# Nanobody replacements against a Pseudomonas DUF7693 protein

Target, a DUF7693 domain-containing protein from Pseudomonas: MSQPLTAREVCQRLRDAALGVVTLRRIGEPTETGHVSVEIGGWRLVLDFEDQRLHQCEHCQCQTGREGSLADWQNYGTDPVSLLSTWELAQIERLLIES

Starting nanobody, numbered sequentially along the chain: QVQLVESGGGLVQAGGSLRLACIASGRTDSAYMMAWFRQAPGKEREFVAAIPWENDGIYYGESVKGRFTISRDNAKNTVYLQMNRLKPEDTAVYFCAAIQIRKTAGGGVKLTFFWGQGTQVTVSS

Predicted starting complex, target first:
């Protein structure tokens, strides 16, 4: 039984985008909740991106089907976006704006 | 292609200062975010500082904040890194980077980095 994705694993995938290792693209069907769905290097993320600011990652699924959700991460006092440096966060926001 | 050449590295005693320069040539009419990264032997390349070409804010890595200052002279196509109160842990090869957002064939976007060859900084205790 595969384990859920940790906040640190998801943060690392976001860092990979910030460092130009992987591509970010908009997934063609927006969610009904108004969140932005993206693919980052084959991983699927649902992001709370509003007013050109990335606030949270609500959900993530990796290529092998492991998943993580904000509710689960917050039970451990963390979340993927809070683990990013301010520079890394700014790069992700630039990519989201241009996507 | 933009071409980047770093200079100003060398050997300095702890507590000393150095000023690095990065001269851009080639396609210098493109708007790039300019940045400094560093790499110590056996470690991954670490972000040091960035100066955006279009938006707000200069960025610093946490380990250099308050000691290093990035600046730009557009007339000379040169970016500087003033490094003060140097510590032995600042020893690394310092790389200048130009960073551009590019669209991919698959409809995504990616940050593309253009790197200089690097300049060695060695801080002795």
């Amino acid at each position: 039984m595969s384990q859920p994705l940790t906040a640190r694993e998801v943060c690392q995938r976001l860092r990979d985008a910030a460092l130009g290792v992987v591509t970010l693209r908009r997934i063609g069907e927006p969610t009904e909740t108004g969140h932005v769905s993206v693919e980052i290097g084959g991983w699927r993320l649902v992001l709370d991106f509003e007013d050109q600011r990335l606030h949270q990652c609500e959900h993530c699924q990796c290529q092998t089907g492991r998943e993580g959700s904000l509710a689960d991460w917050q039970n451990y006092g963390t979340d993927p976006v809070s683990l990013l440096s301010t520079w890394e966060l700014a790069q992700i926001e630039r990519l989201l704006i241009e996507s | 292609q933009v071409q980047l050449v770093e200079s100003g590295g060398g050997l300095v005693q702890a507590g000393g200062s150095l000023r690095l320069a990065c001269i851009a040539s080639g396609r210098t009419d493109s708007a790039y975010m300019m940045a400094w990264f560093r790499q110590a032997p056996g470690k991954e390349r670490e972000f040091v500082a960035a100066i955006p070409w279009e938006n707000d804010g200069i960025y610093y890595g946490e380990s250099v904040k308050g000691r290093f200052t990035i600046s730009r002279d557009n007339a000379k196509n040169t970016v500087y890194l003033q490094m003060n109160r140097l510590k032995p842990e600042d020893t690394a090869v310092y790389f200048c980077a130009a960073i551009q957002i590019r669209k991919t064939a698959g409809g995504g976007v990616k940050l593309t980095f253009f790197w200089g060859q690097g300049t060695q900084v060695t801080v002795s205790s």

Nothing here was measured: all structures and binding effects are computational predictions.

## Design 1: Met33→Ile + Gly106→Arg + Val109→Leu

The binder's Met33, in CDR1, rests on target Gln91 and Arg94. In CDR3, Gly106 grazes target Arg25, while Val109 forms a backbone hydrogen bond with target Leu24 and nestles among Leu24, Leu95, Glu98 and Ser99.

The predicted outcome is a large loss against the starting nanobody, which remains the working design. No reliable pose emerges. Leucine may fit the valine site poorly, or the new arginine may repel target Arg25.

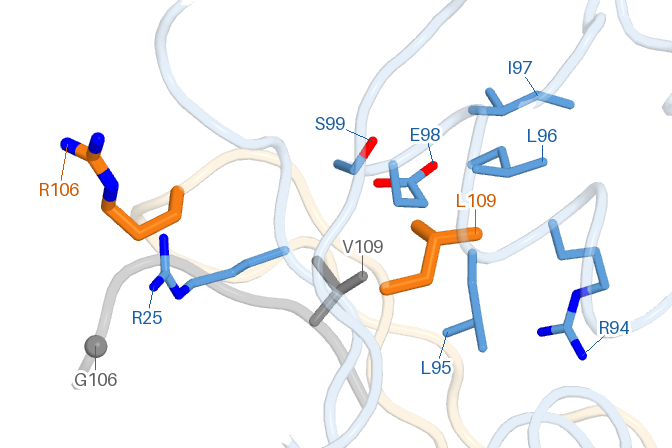
Val109→Leu and Gly106→Arg overlaid on the starting pose near target Arg25, Leu95 and Glu98, with old side chains gray, new ones orange and target residues blue. Each close-up shows one of several predicted models, with close polar atoms joined by dashes; the text counts only contacts that most of the models share.

## Design 2: Ile99→Leu + Lys110→Tyr + Leu111→Lys

All these positions lie in CDR3. Ile99 brushes target Trp87 and Arg94, Lys110 hydrogen-bonds to the backbone of target Gly20, and Leu111 sits against target Ala18, Gln91 and Leu95.

Predicted affinity drops sharply, and the complex is too uncertain to read. I suspect the cost of putting lysine's charge into the largely nonpolar site of Leu111.

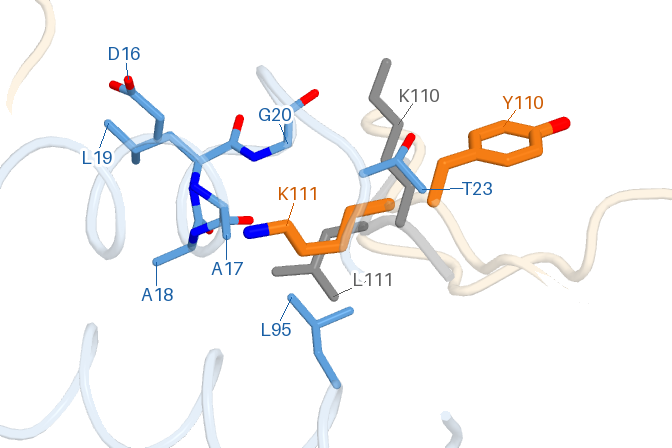
Leu111→Lys and Lys110→Tyr overlaid on the starting pose near target Ala18, Gly20 and Leu95.

## Design 3: Ile101→Tyr + Leu111→Tyr

The binder's Ile101, in CDR3, lies against target Arg94 and Glu98, on the helix that Leu111 also touches.

With both tyrosines in, modelled affinity falls steeply and no dependable pose remains. A ring may sit badly at 101, or the hydroxyl at 111 may lack a partner.

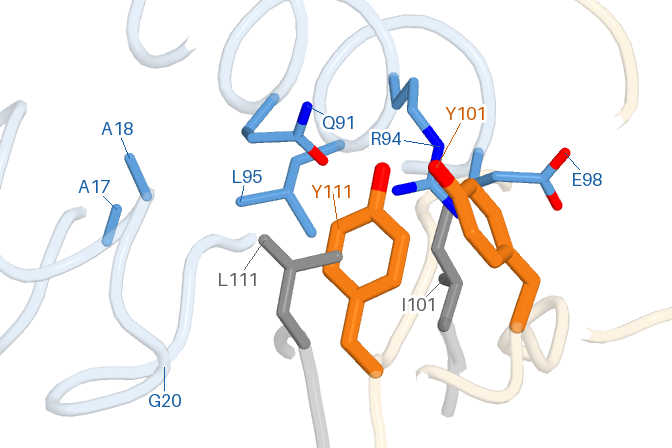
Leu111→Tyr and Ile101→Tyr overlaid on the starting pose near target Ala18, Arg94, Leu95 and Glu98.

## Design 4: Ile101→Glu + Thr104→Asn + Gly108→Val

Ile101 covers target Arg94 and Glu98. Further along CDR3, Thr104 leans on target Thr23, and Gly108 skims target Thr23, Leu24 and Arg25.

Under these replacements, predicted binding is far worse, with no trustworthy placement. Glutamate could pair with target Arg94, but it probably sacrifices nonpolar packing and brings like charge close to Glu98.

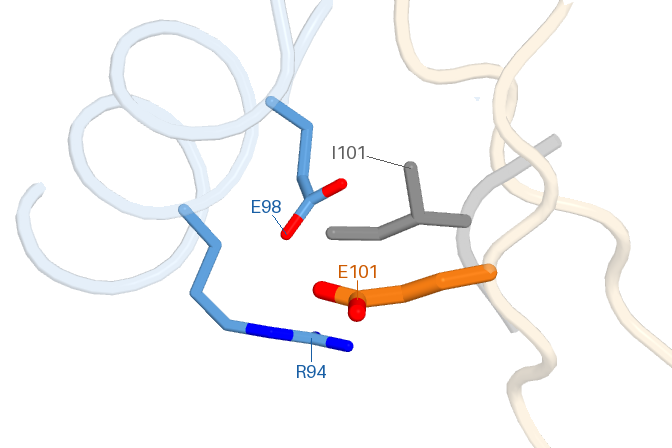
Ile101→Glu overlaid on the starting pose beside target Arg94 and Glu98.

## Design 5: Trp53→Phe + Ile99→Pro + Phe113→Leu

The binder's Trp53, in CDR2, only grazes target Arg94, and Ile99 is similarly marginal. Phe113, late in CDR3, rests on target Leu19.

This variant is predicted to bind about as well as the working design, which stays. Pro99 settles against target Trp87, Phe53 has no consistent contact, and Leu113 only brushes Leu19 and Trp87. Binder Tyr32 gains contacts with target Gln91 and Arg94, while Met33 loses them and Tyr59 leaves Trp87. The gains and losses apparently cancel.

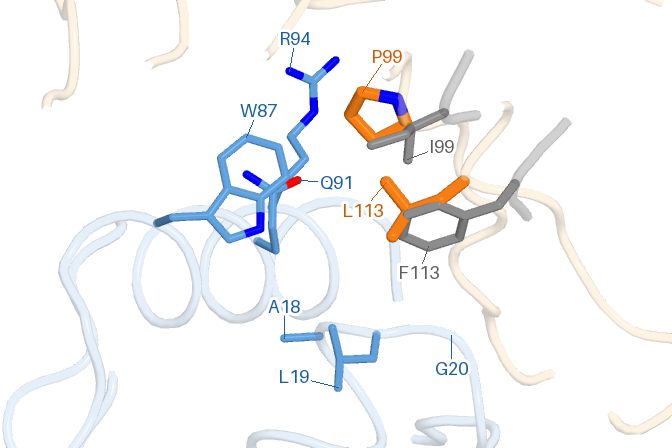
Phe113→Leu and Ile99→Pro with target Leu19, Trp87 and Arg94.

## Design 6: Met33→Gln + Trp53→Met + Gly107→Tyr + Phe113→Met

Met33 lies on target Gln91 and Arg94, and Phe113 on target Leu19. Trp53 and CDR3's Gly107 make only glancing contact, with target Arg94 and Arg25 respectively.

The set is predicted to enhance affinity and becomes the working design. Gln33 hydrogen-bonds to target Trp87 and Gln91. Met53 has no stable contact, Tyr107 skims target Leu24, Arg25, Arg26 and Ser99, and Met113 brushes Leu19. Binder Phe37 now meets Leu19, and Ala50 meets Trp87. The glutamine amide, matched to polar partners, is a plausible contributor, though its effect is not isolated.

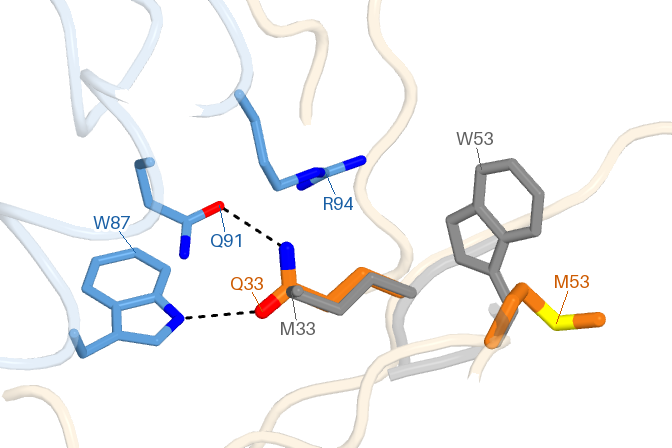
Met33→Gln and Trp53→Met with target Trp87, Gln91 and Arg94.

## Design 7: Ala50→Lys + Tyr107→Arg + Leu111→Phe

The binder's Ala50, in CDR2, sits against target Trp87. Tyr107 lightly touches the strand carrying target Arg25 and Arg26, and Leu111 contacts target Ala18, Gln91 and Leu95.

Against the working design, the computed result is a large loss, without a credible pose. Lysine may crowd Trp87, and arginine at 107 would face an already positive strand.

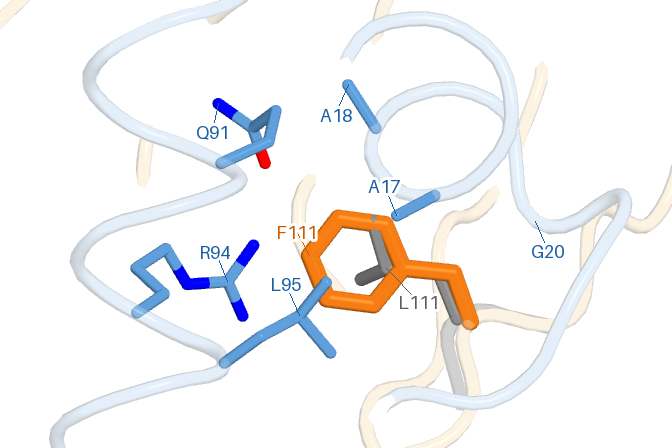
Leu111→Phe overlaid on the working design's pose near target Ala18, Gln91 and Leu95.

## Design 8: Ile99→Val + Lys103→Met + Thr104→Trp + Val109→Phe

In the binder's CDR3, Ile99 now rests on target Trp87, Lys103 grazes target Glu98, and Thr104 grazes target Thr23. Val109 fills its site beside target Leu24 and Leu95.

Predicted affinity goes down. Val99, Met103 and Trp104 hold no lasting contacts. Phe109 keeps the backbone bond and still touches target Glu98 and Ser99, but loses its packing on both leucines, suggesting that the ring cannot sit where valine does. Binder Gln33 also loses its bond to target Gln91, which Tyr32 picks up.

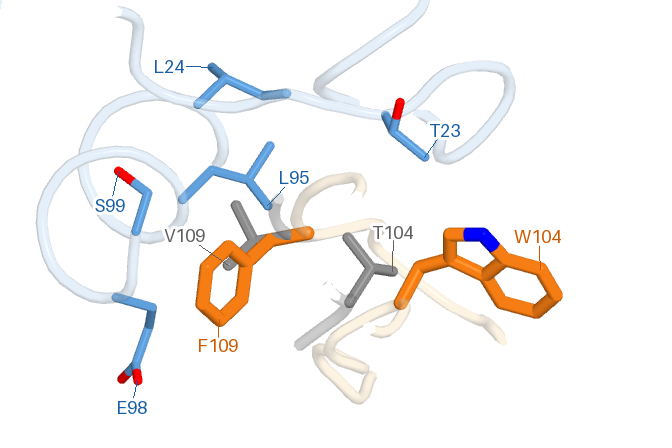
Val109→Phe and Thr104→Trp with target Thr23, Leu24, Leu95 and Glu98.

## Design 9: Ile101→Leu + Val109→Glu

The binder's Ile101 and Val109 both touch target Glu98, the former also meeting Arg94 and the latter Leu24 and Leu95.

With this pair, modelled affinity falls heavily and the pose becomes unreliable. A carboxylate among leucines and next to Glu98 is a likely problem, though the changed branching at 101 may also matter.

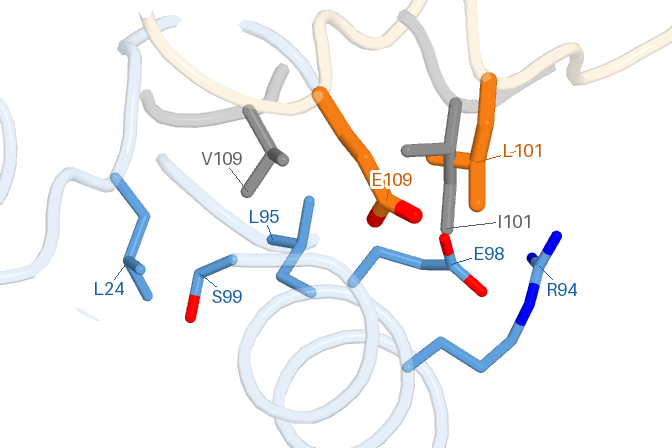
Val109→Glu and Ile101→Leu overlaid on the working design's pose near target Leu24, Arg94, Leu95 and Glu98.

## Design 10: Tyr59→Leu + Ile101→Met + Gly108→Asn + Val109→Tyr

The binder's Tyr59, in CDR2, covers target Thr86, Trp87 and Ala90. Ile101 contacts target Arg94 and Glu98, while Gly108 and Val109 run along the target around Leu24.

Binding is predicted to be much worse, and the complex is not reliably modelled. Several well-packed side chains change shape at once, so blame cannot be assigned.

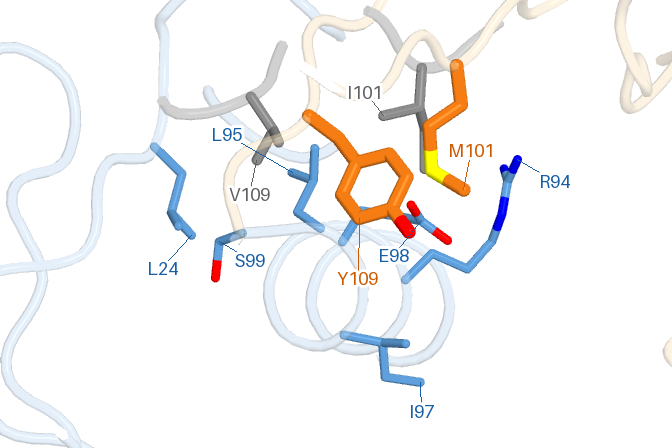
Val109→Tyr and Ile101→Met overlaid on the working design's pose near target Leu24, Arg94, Leu95 and Glu98.

## Design 11: Tyr107→His + Gly108→Glu

The binder's Tyr107 and Gly108 only skim the target stretch from Thr23 to Arg26, with Tyr107 also near target Ser99.

This variant is a better predicted binder and takes over as the working design. His107 lies against target Arg26, bonding backbone to backbone and through a further hydrogen bond. Glu108 rests on target Thr23 and Arg25, and binder Lys103 closes onto Glu98. The pair seems to extend the strand pairing begun at Val109. Negative charge should also suit these arginines, although no salt bridge to them appears.

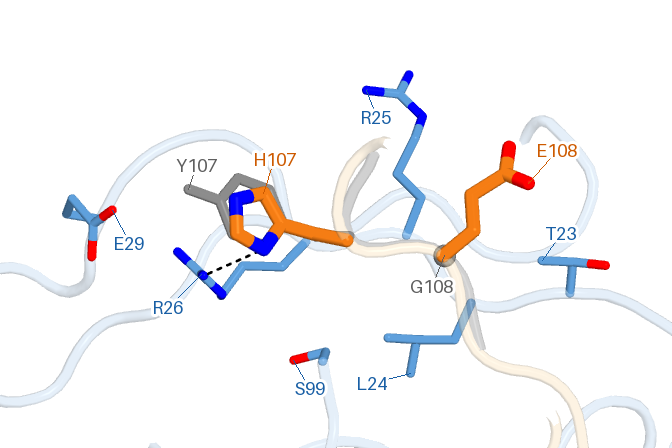
Tyr107→His and Gly108→Glu with target Thr23, Arg25 and Arg26.

## Design 12: Gln33→Tyr + Asp56→Ile + Ile101→Ser + Gly106→Arg

The binder's Gln33 hydrogen-bonds to target Trp87 and Gln91, and Ile101 lies on Arg94 and Glu98. Asp56, in CDR2, grazes Arg94, while Gly106 grazes Arg25 and Arg26.

The combination is predicted to reduce affinity greatly. Tyr33 merely brushes its former partners, and Ile56 and Arg106 find no stable ones. Ser101 hydrogen-bonds to target Glu98 but gives up the packing. Binder Lys103 loses its salt bridge to Glu98, and Lys110 leaves target Val22 and Thr23. The new bond apparently cannot repay these losses.

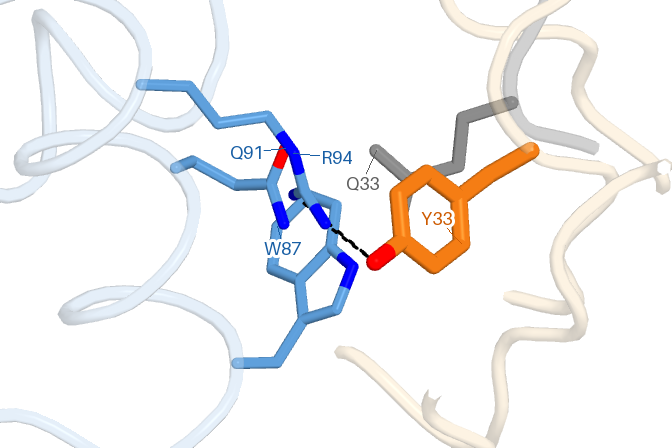
Gln33→Tyr with target Trp87, Gln91 and Arg94.

## Design 13: Asp56→Asn + Glu108→Leu + Val109→Ser + Lys110→Leu

Asp56 is marginal at target Arg94. The binder's Glu108, Val109 and Lys110 together follow the target from Val22 to Arg25.

The predicted outcome is a large loss, with no convincing pose. Serine probably underfills the valine site, while both flanking charges disappear.

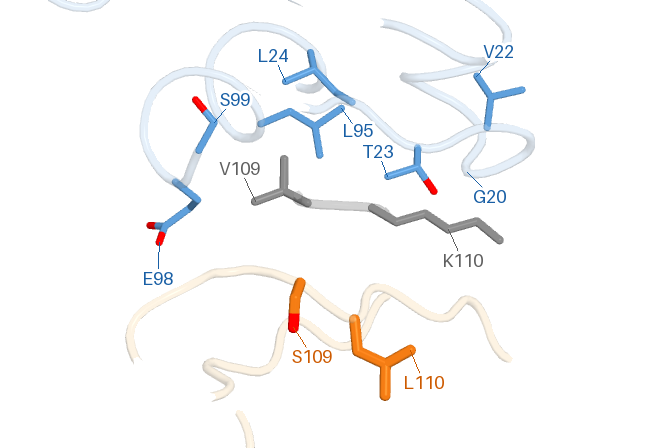
Val109→Ser and Lys110→Leu overlaid on the working design's pose near target Val22, Thr23, Leu24 and Leu95.

## Design 14: Asp56→Gly + Lys103→Arg

The binder's Asp56 grazes target Arg94. Lys103 lies against target Glu98, forming a salt bridge and a hydrogen bond to its backbone.

Predicted affinity stays about level, and the working design stands. Gly56 makes no consistent contact, while Arg103 retains only the salt bridge. Preserving the positive charge seems sufficient here.

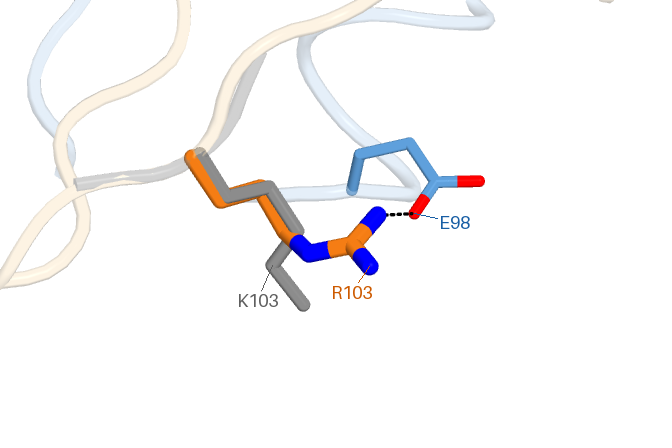
Lys103→Arg beside target Glu98.

## Design 15: Tyr59→Phe + Lys103→Arg

The binder's Tyr59 covers target Thr86, Trp87 and Ala90, and Lys103 pairs with target Glu98.

With these replacements, modelled affinity holds, and neither is carried forward. Phe59 keeps the same partners, suggesting that the ring matters more than its hydroxyl. Arg103 keeps both packing and salt bridge, and binder His107 gains contact with target Ser99.

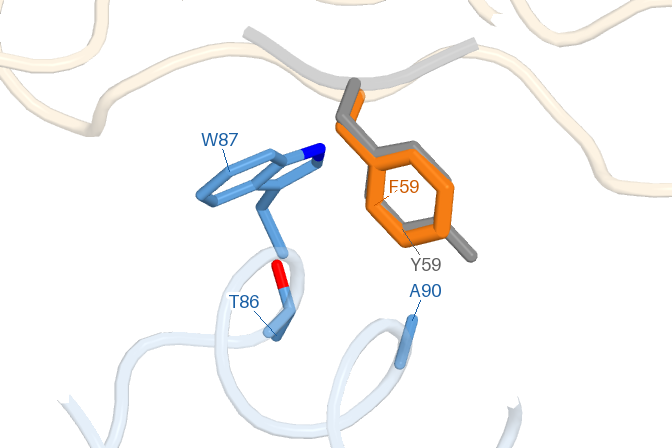
Tyr59→Phe with target Thr86, Trp87 and Ala90.

## Design 16: Lys103→Arg + Leu111→Phe + Met113→Phe

The binder's Lys103 pairs with target Glu98, Leu111 sits among target Ala18, Gln91 and Leu95, and Met113 rests on target Leu19.

Predicted binding is better, and this becomes the working design. Arg103 maintains the salt bridge, Phe111 keeps leucine's partners, and the restored Phe113 covers target Leu19 and Gly20. Since Arg103 appeared in two neutral designs, fuller nonpolar packing by one or both rings is the likelier explanation. Phe111 evidently can fit, which shifts suspicion in design 7 toward Lys50 or Arg107.

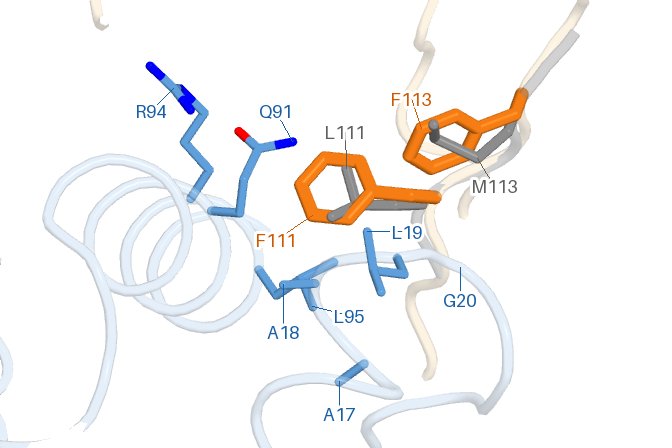
Leu111→Phe and Met113→Phe with target Ala18, Leu19, Gly20 and Leu95.

## Design 17: Tyr59→Ser + Val109→Arg + Lys110→Val

The binder's Tyr59 covers the target patch around Trp87, Val109 sits beside target Leu24 and Leu95, and Lys110 lies along target Val22 and Thr23.

This variant is a far poorer predicted binder than the working design, and its pose is unresolved. Losing the ring at 59 and forcing a long, charged side chain into the valine site could each be costly.

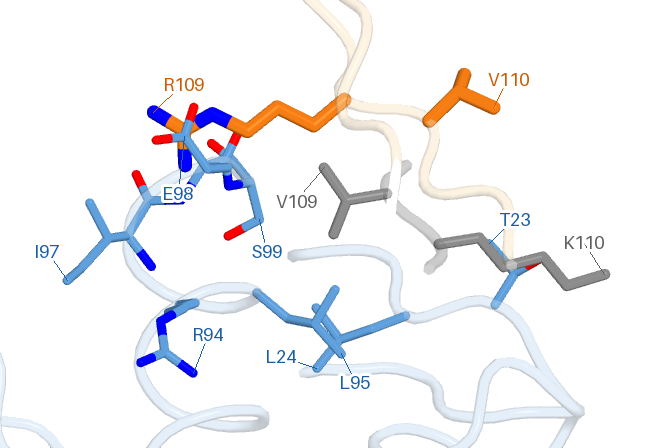
Val109→Arg and Lys110→Val overlaid on the working design's pose near target Thr23, Leu24, Leu95 and Glu98.

## The final design and what this target favors

Design 16 is the best overall, with a confidently modelled interface and far better predicted binding than the start. It carries Met33→Gln + Trp53→Met + Lys103→Arg + Gly107→His + Gly108→Glu + Leu111→Phe.

Final sequence: QVQLVESGGGLVQAGGSLRLACIASGRTDSAYQMAWFRQAPGKEREFVAAIPMENDGIYYGESVKGRFTISRDNAKNTVYLQMNRLKPEDTAVYFCAAIQIRRTAGHEVKFTFFWGQGTQVTVSS

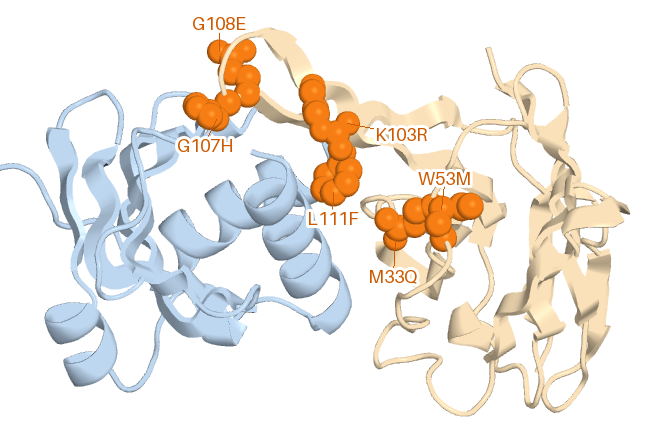
The final complex, with the target pale blue, the binder pale orange and side chains that differ from the start as orange spheres.

The predictions favor a CDR3 that pairs with the target's Leu24–Arg26 strand through the backbones of His107 and Val109, with Glu108 beside target Arg25 and Lys110 along Val22 and Thr23. They also favor compact, branched nonpolar side chains at binder positions 101 and 109, against the Arg94–Glu98 helix. Every design replacing Ile101, Val109 or Lys110 fares worse, although always alongside other replacements.

Around target Trp87, the models favor framework Phe37 and Phe47, a small Ala50, a ring at 59 and a hydrogen-bonding Gln33. Phenylalanines at 111 and 113 suit the nonpolar surface of target Ala18, Leu19 and Leu95. Lysine or arginine at 103 complements target Glu98. Binder Asp56 forms a salt bridge with target Arg94 in the final model, though it seemed dispensable earlier.

The predictions argue against charge or extra bulk at binder position 109, charged or hydroxyl-bearing side chains at 111, losing the ring at 59, and arginine at 106 or 107 facing the target's own arginines.